A phenylalanine on a helix, in a surface otherwise rich in arginines, marked the binding site on the target, an MmcQ/YjbR family DNA-binding protein from Humibacillus sp. DSM 29435. All structures and binding effects here were model predictions, and experiments might show something different.

Target sequence: MKLDQVTEHLSALEGVHQREQGGLLRWTVRGRLVARQLDDDALVIRSGFTEREALIAEHPETFTVAPRFEAHMMVVVELGSASSAAVRGALDAAWSLQTQGRA

Starting minibinder, 86 residues: MSEEELVELLKRRLDRFVDEQVKLLKKARLIDKDKAEELIANHLQSEIKKELGEVSPQDLEKLHLALQEYIDRKVEEMVRRVKASQ

Predicted structure:
Amino acid sequence: MKLDQVTEHLSALEGVHQREQGGLLRWTVRGRLVARQLDDDALVIRSGFTEREALIAEHPETFTVAPRFEAHMMVVVELGSASSAAVRGALDAAWSLQTQGRA
Amino acid sequence: MSEEELVELLKRRLDRFVDEQVKLLKKARLIDKDKAEELIANHLQSEIKKELGEVSPQDLEKLHLALQEYIDRKVEEMVRRVKASQ
Repeated sequence: MKLDQVTEHLSALEGVHQREQGGLLRWTVRGRLVARQLDDDALVIRSGFTEREALIAEHPETFTVAPRFEAHMMVVVELGSASSAAVRGALDAAWSLQTQGRA
Repeated sequence: MSEEELVELLKRRLDRFVDEQVKLLKKARLIDKDKAEELIANHLQSEIKKELGEVSPQDLEKLHLALQEYIDRKVEEMVRRVKASQ
């Protein structure tokens, strides 16, 4: 999957704002992180702890968790090996997670 | 303790942690956003375990959702203050 496809998908989600910080893209909804780049070839996506385990189990070619993110609601995507359908599903889930309720 | 009181307690614990980390890291360490997130998330997990013991993934997720905007601001604050001290 390519970064342009990620950008296109996220821009179609209601209320999503794209910003650049330190040369890397990030996307928020209602001020809450949906996804951000780690580098040119990788993203992190907001993912609940239970959902993250399911994503990794179903699509290990697409999703991983780096040790530095284990205690945080994040899942890592390597775009070069990613299933486009799996990534789009995870982005939709992140949007849903971040648009439910307010803290 | 109510959920609101717990969230406010955890915010105060994060404030103290960030202050301590800035002091430790001010000697010319470049910290990026990923490292700041890791440090804050690990500390939060420790503080939650101290107050509640073992917590279900669902209850942990609720706390993270309630704190996420505060955490994001503190991540940015930690990175900014470490850089400014150099």

The binder faced the target with its second and third helices.

Round 1 applied p.Asp34Lys/p.Glu37Lys/p.Glu61Val to the starting binder. Asp34 and Glu37, on helix 2, had formed salt bridges with target Arg36, while Glu61, on helix 3, lay against target Met73. The variant was predicted to be much the weaker binder. No reliable pose emerged. Lysines facing an arginine probably caused repulsion, though the valine may also have contributed.

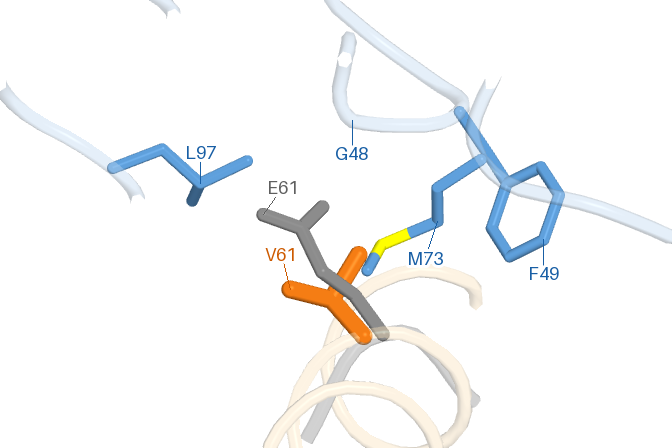
The p.Glu61Val edit overlaid on the earlier pose, with the old side chain gray, the new one orange, and target Gly48, Phe49, Met73 and Leu97 blue. These views use one predicted model apiece and draw its polar contacts as dashes; only those that persist from model to model count as bonds in the text.

Round 2 tried p.Lys33Gln/p.Glu37Gln/p.Pro57Leu. Binder Lys33 had hydrogen-bonded to target Gln21 near target Arg26, Glu37 had paired with target Arg36, and Pro57 had grazed target Phe49 and Thr50. If made, these edits were expected to leave binding about the same. Gln37 hydrogen-bonded to target Arg36 and His72, Leu57 rested on target Phe49, and Gln33 scarcely reached target Gln21. The new contacts may have offset the lost salt bridge. The starting design stayed.

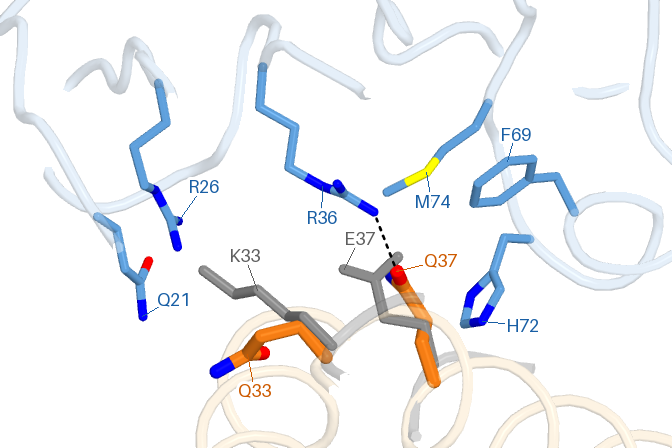
The p.Lys33Gln/p.Glu37Gln edits with target Gln21, Arg26, Arg36 and His72.

Round 3 made p.Asp34Glu/p.His64Lys. Binder Asp34 had paired with target Arg36, and His64, on helix 3, had lain against target Phe49 and Met73. The modelled complex bound far less tightly than the start and had no dependable pose. Lysine may have suited that nonpolar patch less than a flat ring did, but its effect could not be separated from the longer acid's.

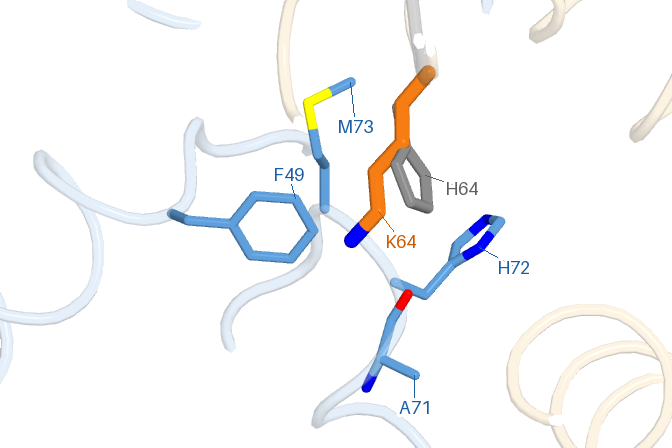
The p.His64Lys edit on the earlier pose, with target Phe49 and Met73.

Round 4 introduced p.Ala41Leu on helix 2, where alanine had touched target Ala71 and His72. Built from the starting design, the variant was computed to be much the stronger binder and became the best design so far. Leu41 sat against target His72, probably covering more of the ring than a methyl group could. Binder Asp32 and Asp34 gained contacts with target Gln21, and Asp34 a salt bridge with target Arg26, while helix 3 gave up some contact with target Met73 and Arg32.

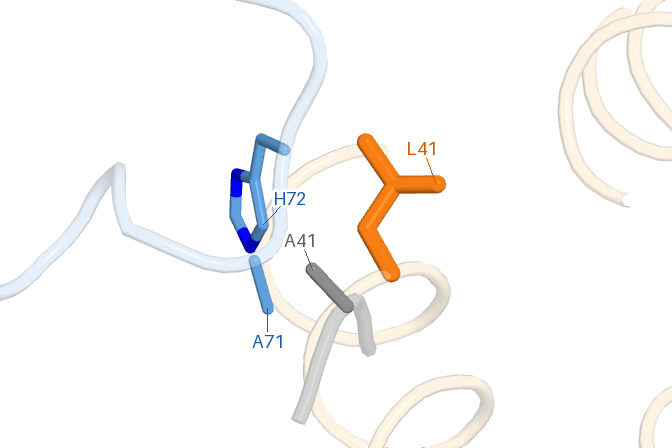
The p.Ala41Leu edit with target Ala71 and His72.

Round 5 added p.Glu37Trp/p.His64Met to the Leu41 design. Binder Glu37 now paired with target Arg46, and His64 still met target Phe49 and Met73. Making these edits was predicted to compromise binding severely. The pose shifted, with Trp37 on target His72 and Met64 keeping only target Met73, and the recent gains at target Gln21 and Arg26 vanished. Either replacement could have unseated the binder.

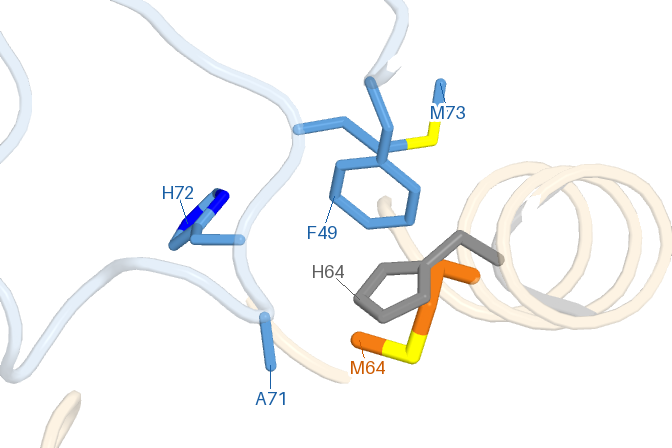
The p.His64Met edit with target Phe49, His72 and Met73.

Round 6 tested p.Glu38Ala/p.Glu61Phe. Binder Glu38 had paired with target Arg68 and touched target His72, while Glu61 lay on target Gly48 and hydrogen-bonded to the backbone of target Phe49. The predicted complex bound far less tightly than the best design so far. The binder could not be placed with confidence, plausibly because neither new side chain could supply those polar bonds.

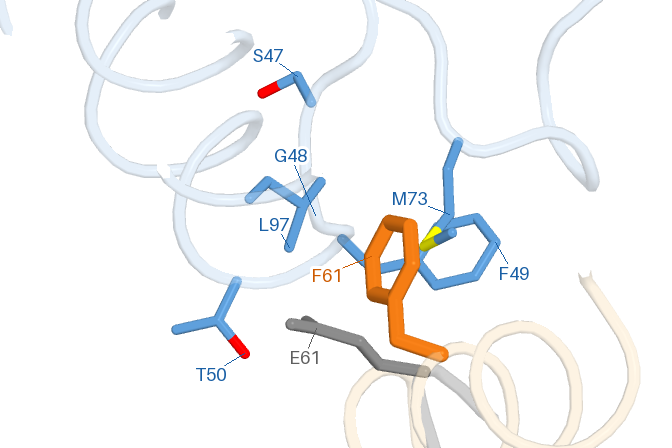
The p.Glu61Phe edit on the earlier pose, with target Gly48, Phe49 and Thr50.

Round 7 combined p.Glu37Trp/p.Glu61Asp/p.Glu69Ala. These glutamates had, respectively, paired with target Arg46, bonded to the backbone of target Phe49, and brushed target Ala103. The variant was modelled as the weaker binder. Trp37 hardly engaged the target, Ala69 made no lasting contact, and helix 2 lost contacts with target Gln21. Asp61, however, hydrogen-bonded to the backbone of target Phe49 and Thr50, suggesting that the shorter acid fitted and the cost lay elsewhere.

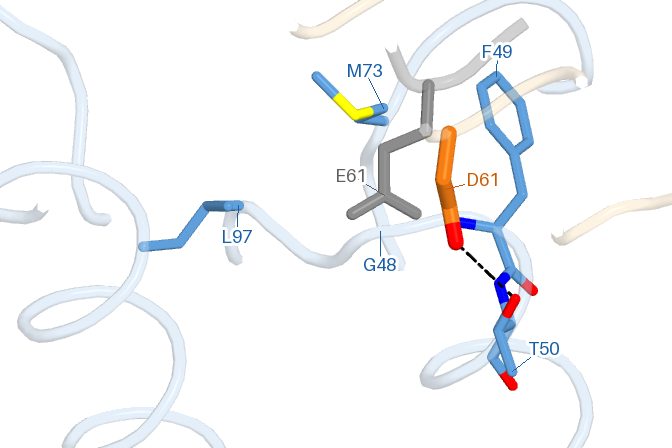
The p.Glu61Asp edit with target Gly48, Phe49 and Thr50.

Round 8 made p.Lys26Arg/p.Pro57Lys. Binder Lys26, on helix 1, had no regular target partner, and Pro57 had skimmed target Phe49, Thr50 and Glu53. With these edits, binding was expected to be essentially untouched, and they were not kept. Binder Arg26 stayed unengaged, while Lys57 lay on target Phe49 and formed a salt bridge with target Glu53. Such an ion pair may barely repay the cost of shedding water.

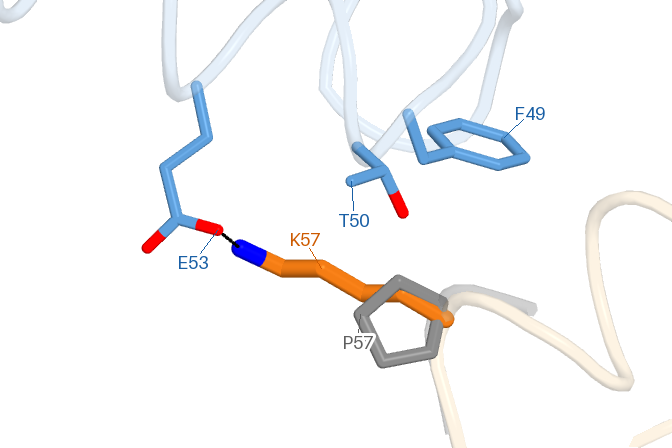
The p.Pro57Lys edit with target Phe49, Thr50 and Glu53.

Round 9 tried p.Leu41Ile/p.Asn42Ser/p.Gln68Asn. Binder Leu41 had covered target His72, Asn42 had hydrogen-bonded to it, and Gln68 had hydrogen-bonded to target Gln98. The computed complex bound far less tightly than the best design so far. Ile41 touched target Ala71 and His72, but both hydrogen bonds disappeared, as did the salt bridge from binder Glu38 to target Arg68. Serine and asparagine were probably too short, although no edit was isolated.

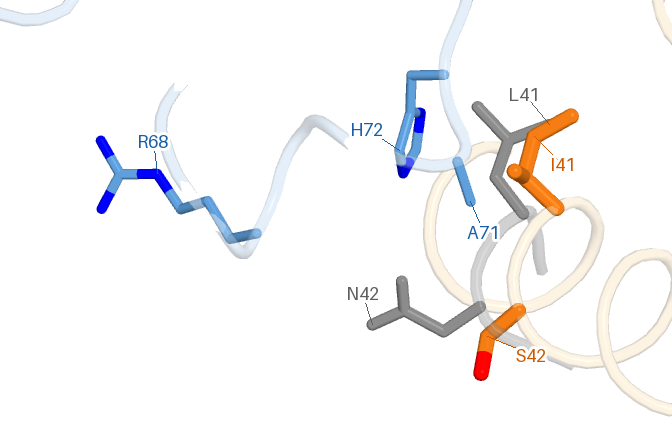
The p.Leu41Ile/p.Asn42Ser edits with target Arg68, Ala71 and His72.

Round 10 made p.Glu37Tyr alone, replacing the salt-bridge partner of target Arg46. The variant was predicted to be by far the weaker binder. Tyr37 only grazed target His72, and binder Asp32 and Asp34 let go of target Gln21. Since glutamine had been tolerated here alongside other edits, aromatic bulk may have mattered as well as lost charge.

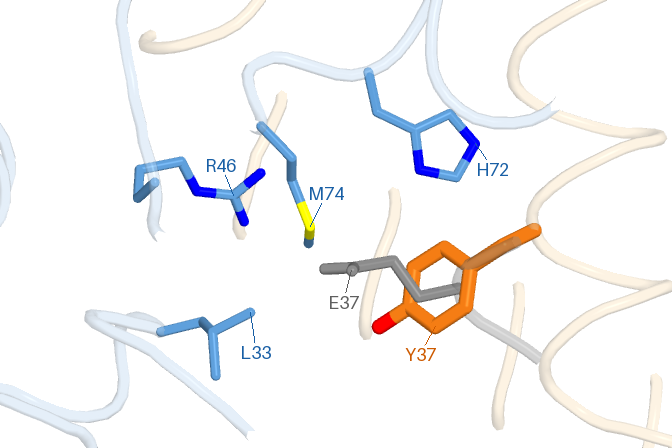
The p.Glu37Tyr edit with target Leu33, Arg46, His72 and Met74.

Round 11 tested p.Glu61Lys, where glutamate had touched target Gly48 and bonded to the backbone of target Phe49. If made, the edit was expected to compromise binding badly. No trustworthy pose was found. The acid had probably capped exposed backbone NH groups at the start of a target helix, a spot that favors negative charge and offers lysine little.

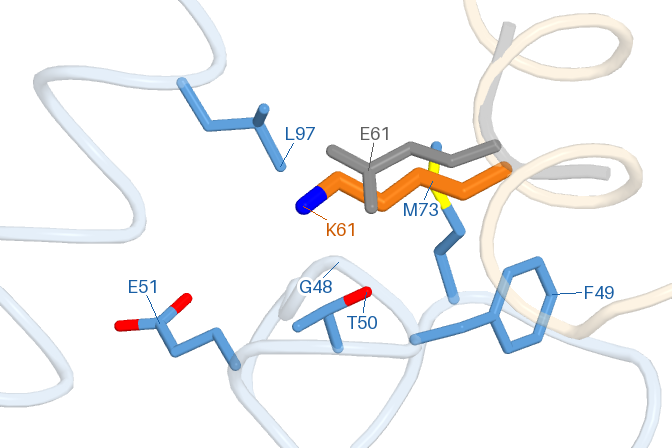
The p.Glu61Lys edit on the earlier pose, with target Gly48, Phe49 and Thr50.

Round 12 introduced p.Leu60Gln on helix 3, where leucine had rested on target Phe49. The modelled complex bound far less tightly than the best design so far, and its arrangement was uncertain. A polar amide was likely a poor substitute for hydrocarbon against the aromatic ring.

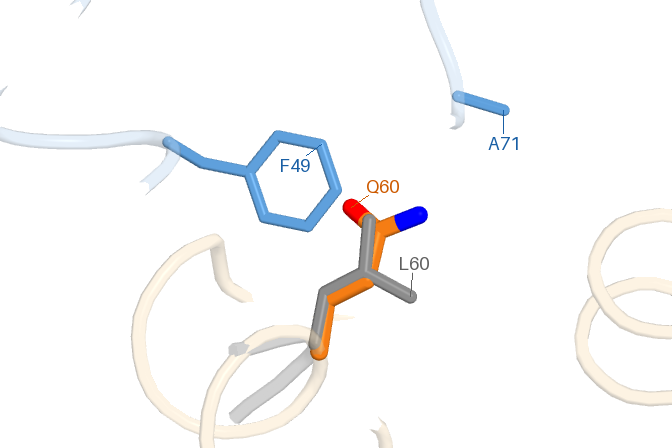
The p.Leu60Gln edit on the earlier pose, with target Phe49 and Ala71.

Round 13 applied p.Lys33Met/p.Leu65Pro. Binder Lys33 had sat near the like charge of target Arg26, and Leu65 against target Met73. This variant was computed to be much the weaker binder, with no reliable placement. Proline, lacking a backbone NH, probably disrupted helix 3, which left the methionine's effect unknown.

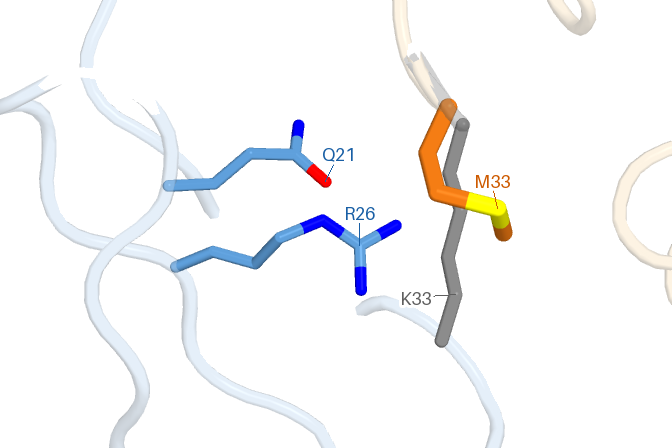
The p.Lys33Met edit on the earlier pose, with target Gln21 and Arg26.

Round 14 made p.Glu69Asp/p.Arg73Asp on helix 3. Binder Glu69 had only brushed target Ala103, and Arg73 had no consistent partner. Making these edits was predicted to improve binding, and both joined Leu41 in the best design so far. Asp69 formed a salt bridge with target Arg32. Asp73 made no lasting contact, though reversing its charge may have suited the arginine-rich surface.

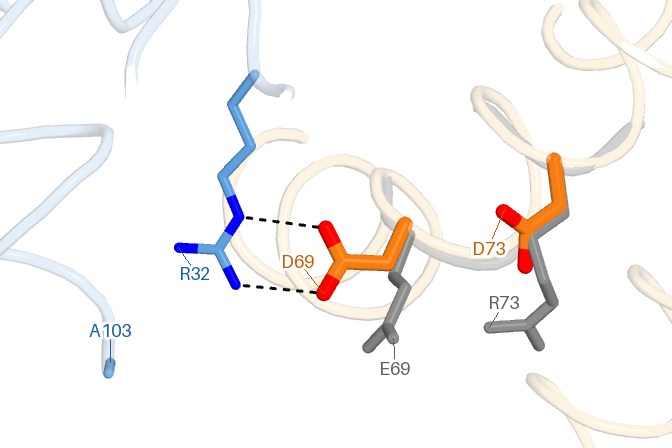
The p.Glu69Asp/p.Arg73Asp edits with target Arg32 and Ala103.

Round 15 tried p.Lys33Glu/p.Gln68Lys/p.Asp72Phe. Binder Lys33 had remained near target Arg26, Gln68 had hydrogen-bonded to target Gln98, and Asp72 had skimmed target Gly31 and Arg32. The predicted complex bound more tightly than the best design so far, and all three edits were kept. Glu33 paired with target Arg19, and Phe72 lay across target Gly31 and Arg32. Lys68 kept the hydrogen bond and touched target Leu97, which binder Leu65 released, but sat near the positive target Arg32. The new ion pair and aromatic packing probably outweighed that repulsion.

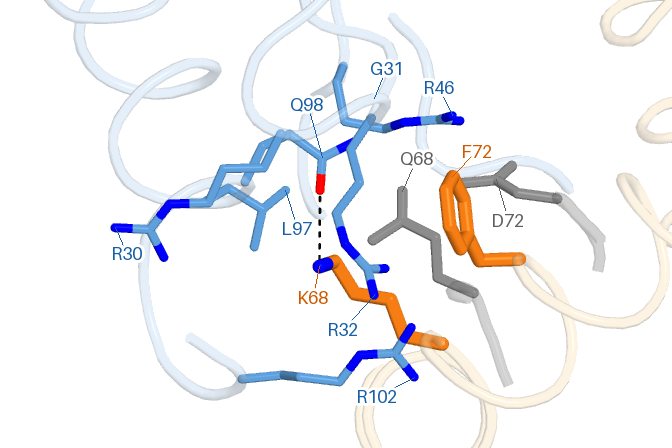
The p.Gln68Lys/p.Asp72Phe edits with target Gly31, Arg32, Leu97 and Gln98.

Round 16 combined p.Leu14Ile/p.Leu41Tyr/p.Pro57Ala. Binder Leu14, on helix 1, had no regular target contact, Leu41 had covered target His72, and Pro57 now rested on target Glu53. The variant was modelled as the weaker binder. Ile14 stayed unengaged, Tyr41 still met target His72, and Ala57 scarcely reached the target. Binder Asp34 and Gln58 lost their packing against target Arg26 and Thr50, respectively. The larger ring or the missing proline may have loosened the fit.

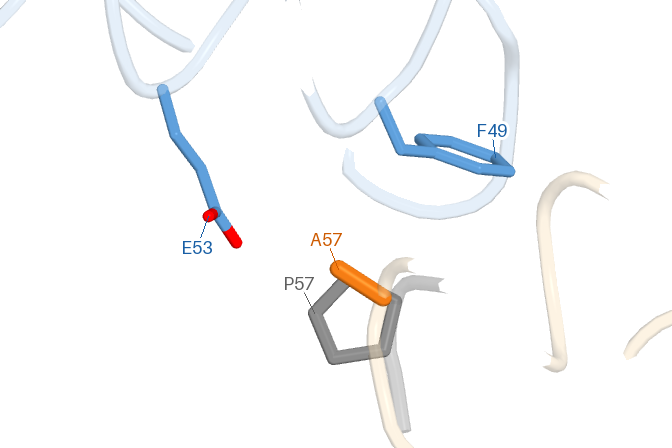
The p.Pro57Ala edit with target Phe49 and Glu53.

The best design overall came from round 15 and carried p.Lys33Glu/p.Ala41Leu/p.Gln68Lys/p.Glu69Asp/p.Asp72Phe/p.Arg73Asp. It was predicted to bind far better than the start, with a confidently modelled interface in which binder Asp73 also paired with target Arg102.

Final sequence: MSEEELVELLKRRLDRFVDEQVKLLKKARLIDEDKAEELILNHLQSEIKKELGEVSPQDLEKLHLALKDYIFDKVEEMVRRVKASQ

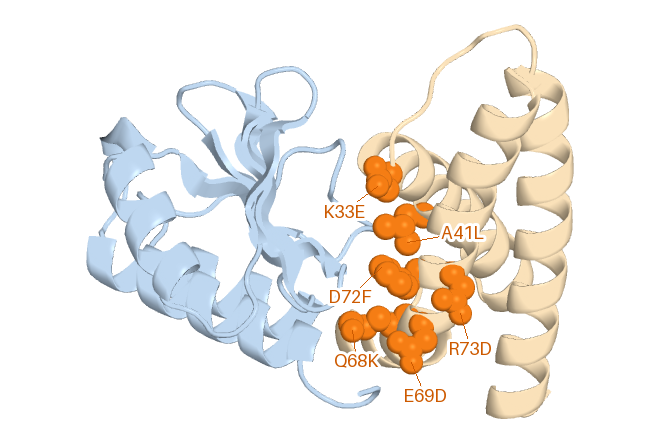
The final complex, with the target pale blue, the binder pale orange, and side chains that differ from the start as orange spheres.

For this target, the predictions favored nonpolar contacts surrounded by acids. Single edits gave the clearest guidance: leucine at binder position 41 against target His72, leucine at 60 against target Phe49, an acid at 61 for the backbone of target Phe49 and Thr50, and glutamate at 37 facing target Arg46. Grouped edits gave less certain support to binder His64 and Leu65 on target Met73, Phe72 over target Gly31 and Arg32, polar side chains long enough to hydrogen-bond at binder positions 42 and 68, and acids at 33, 34, 38, 69 and 73 facing the target's arginines. The predictions argued against aromatic bulk at binder position 37, a polar residue at 60, positive charge at 61 and, more tentatively, proline in the middle of helix 3.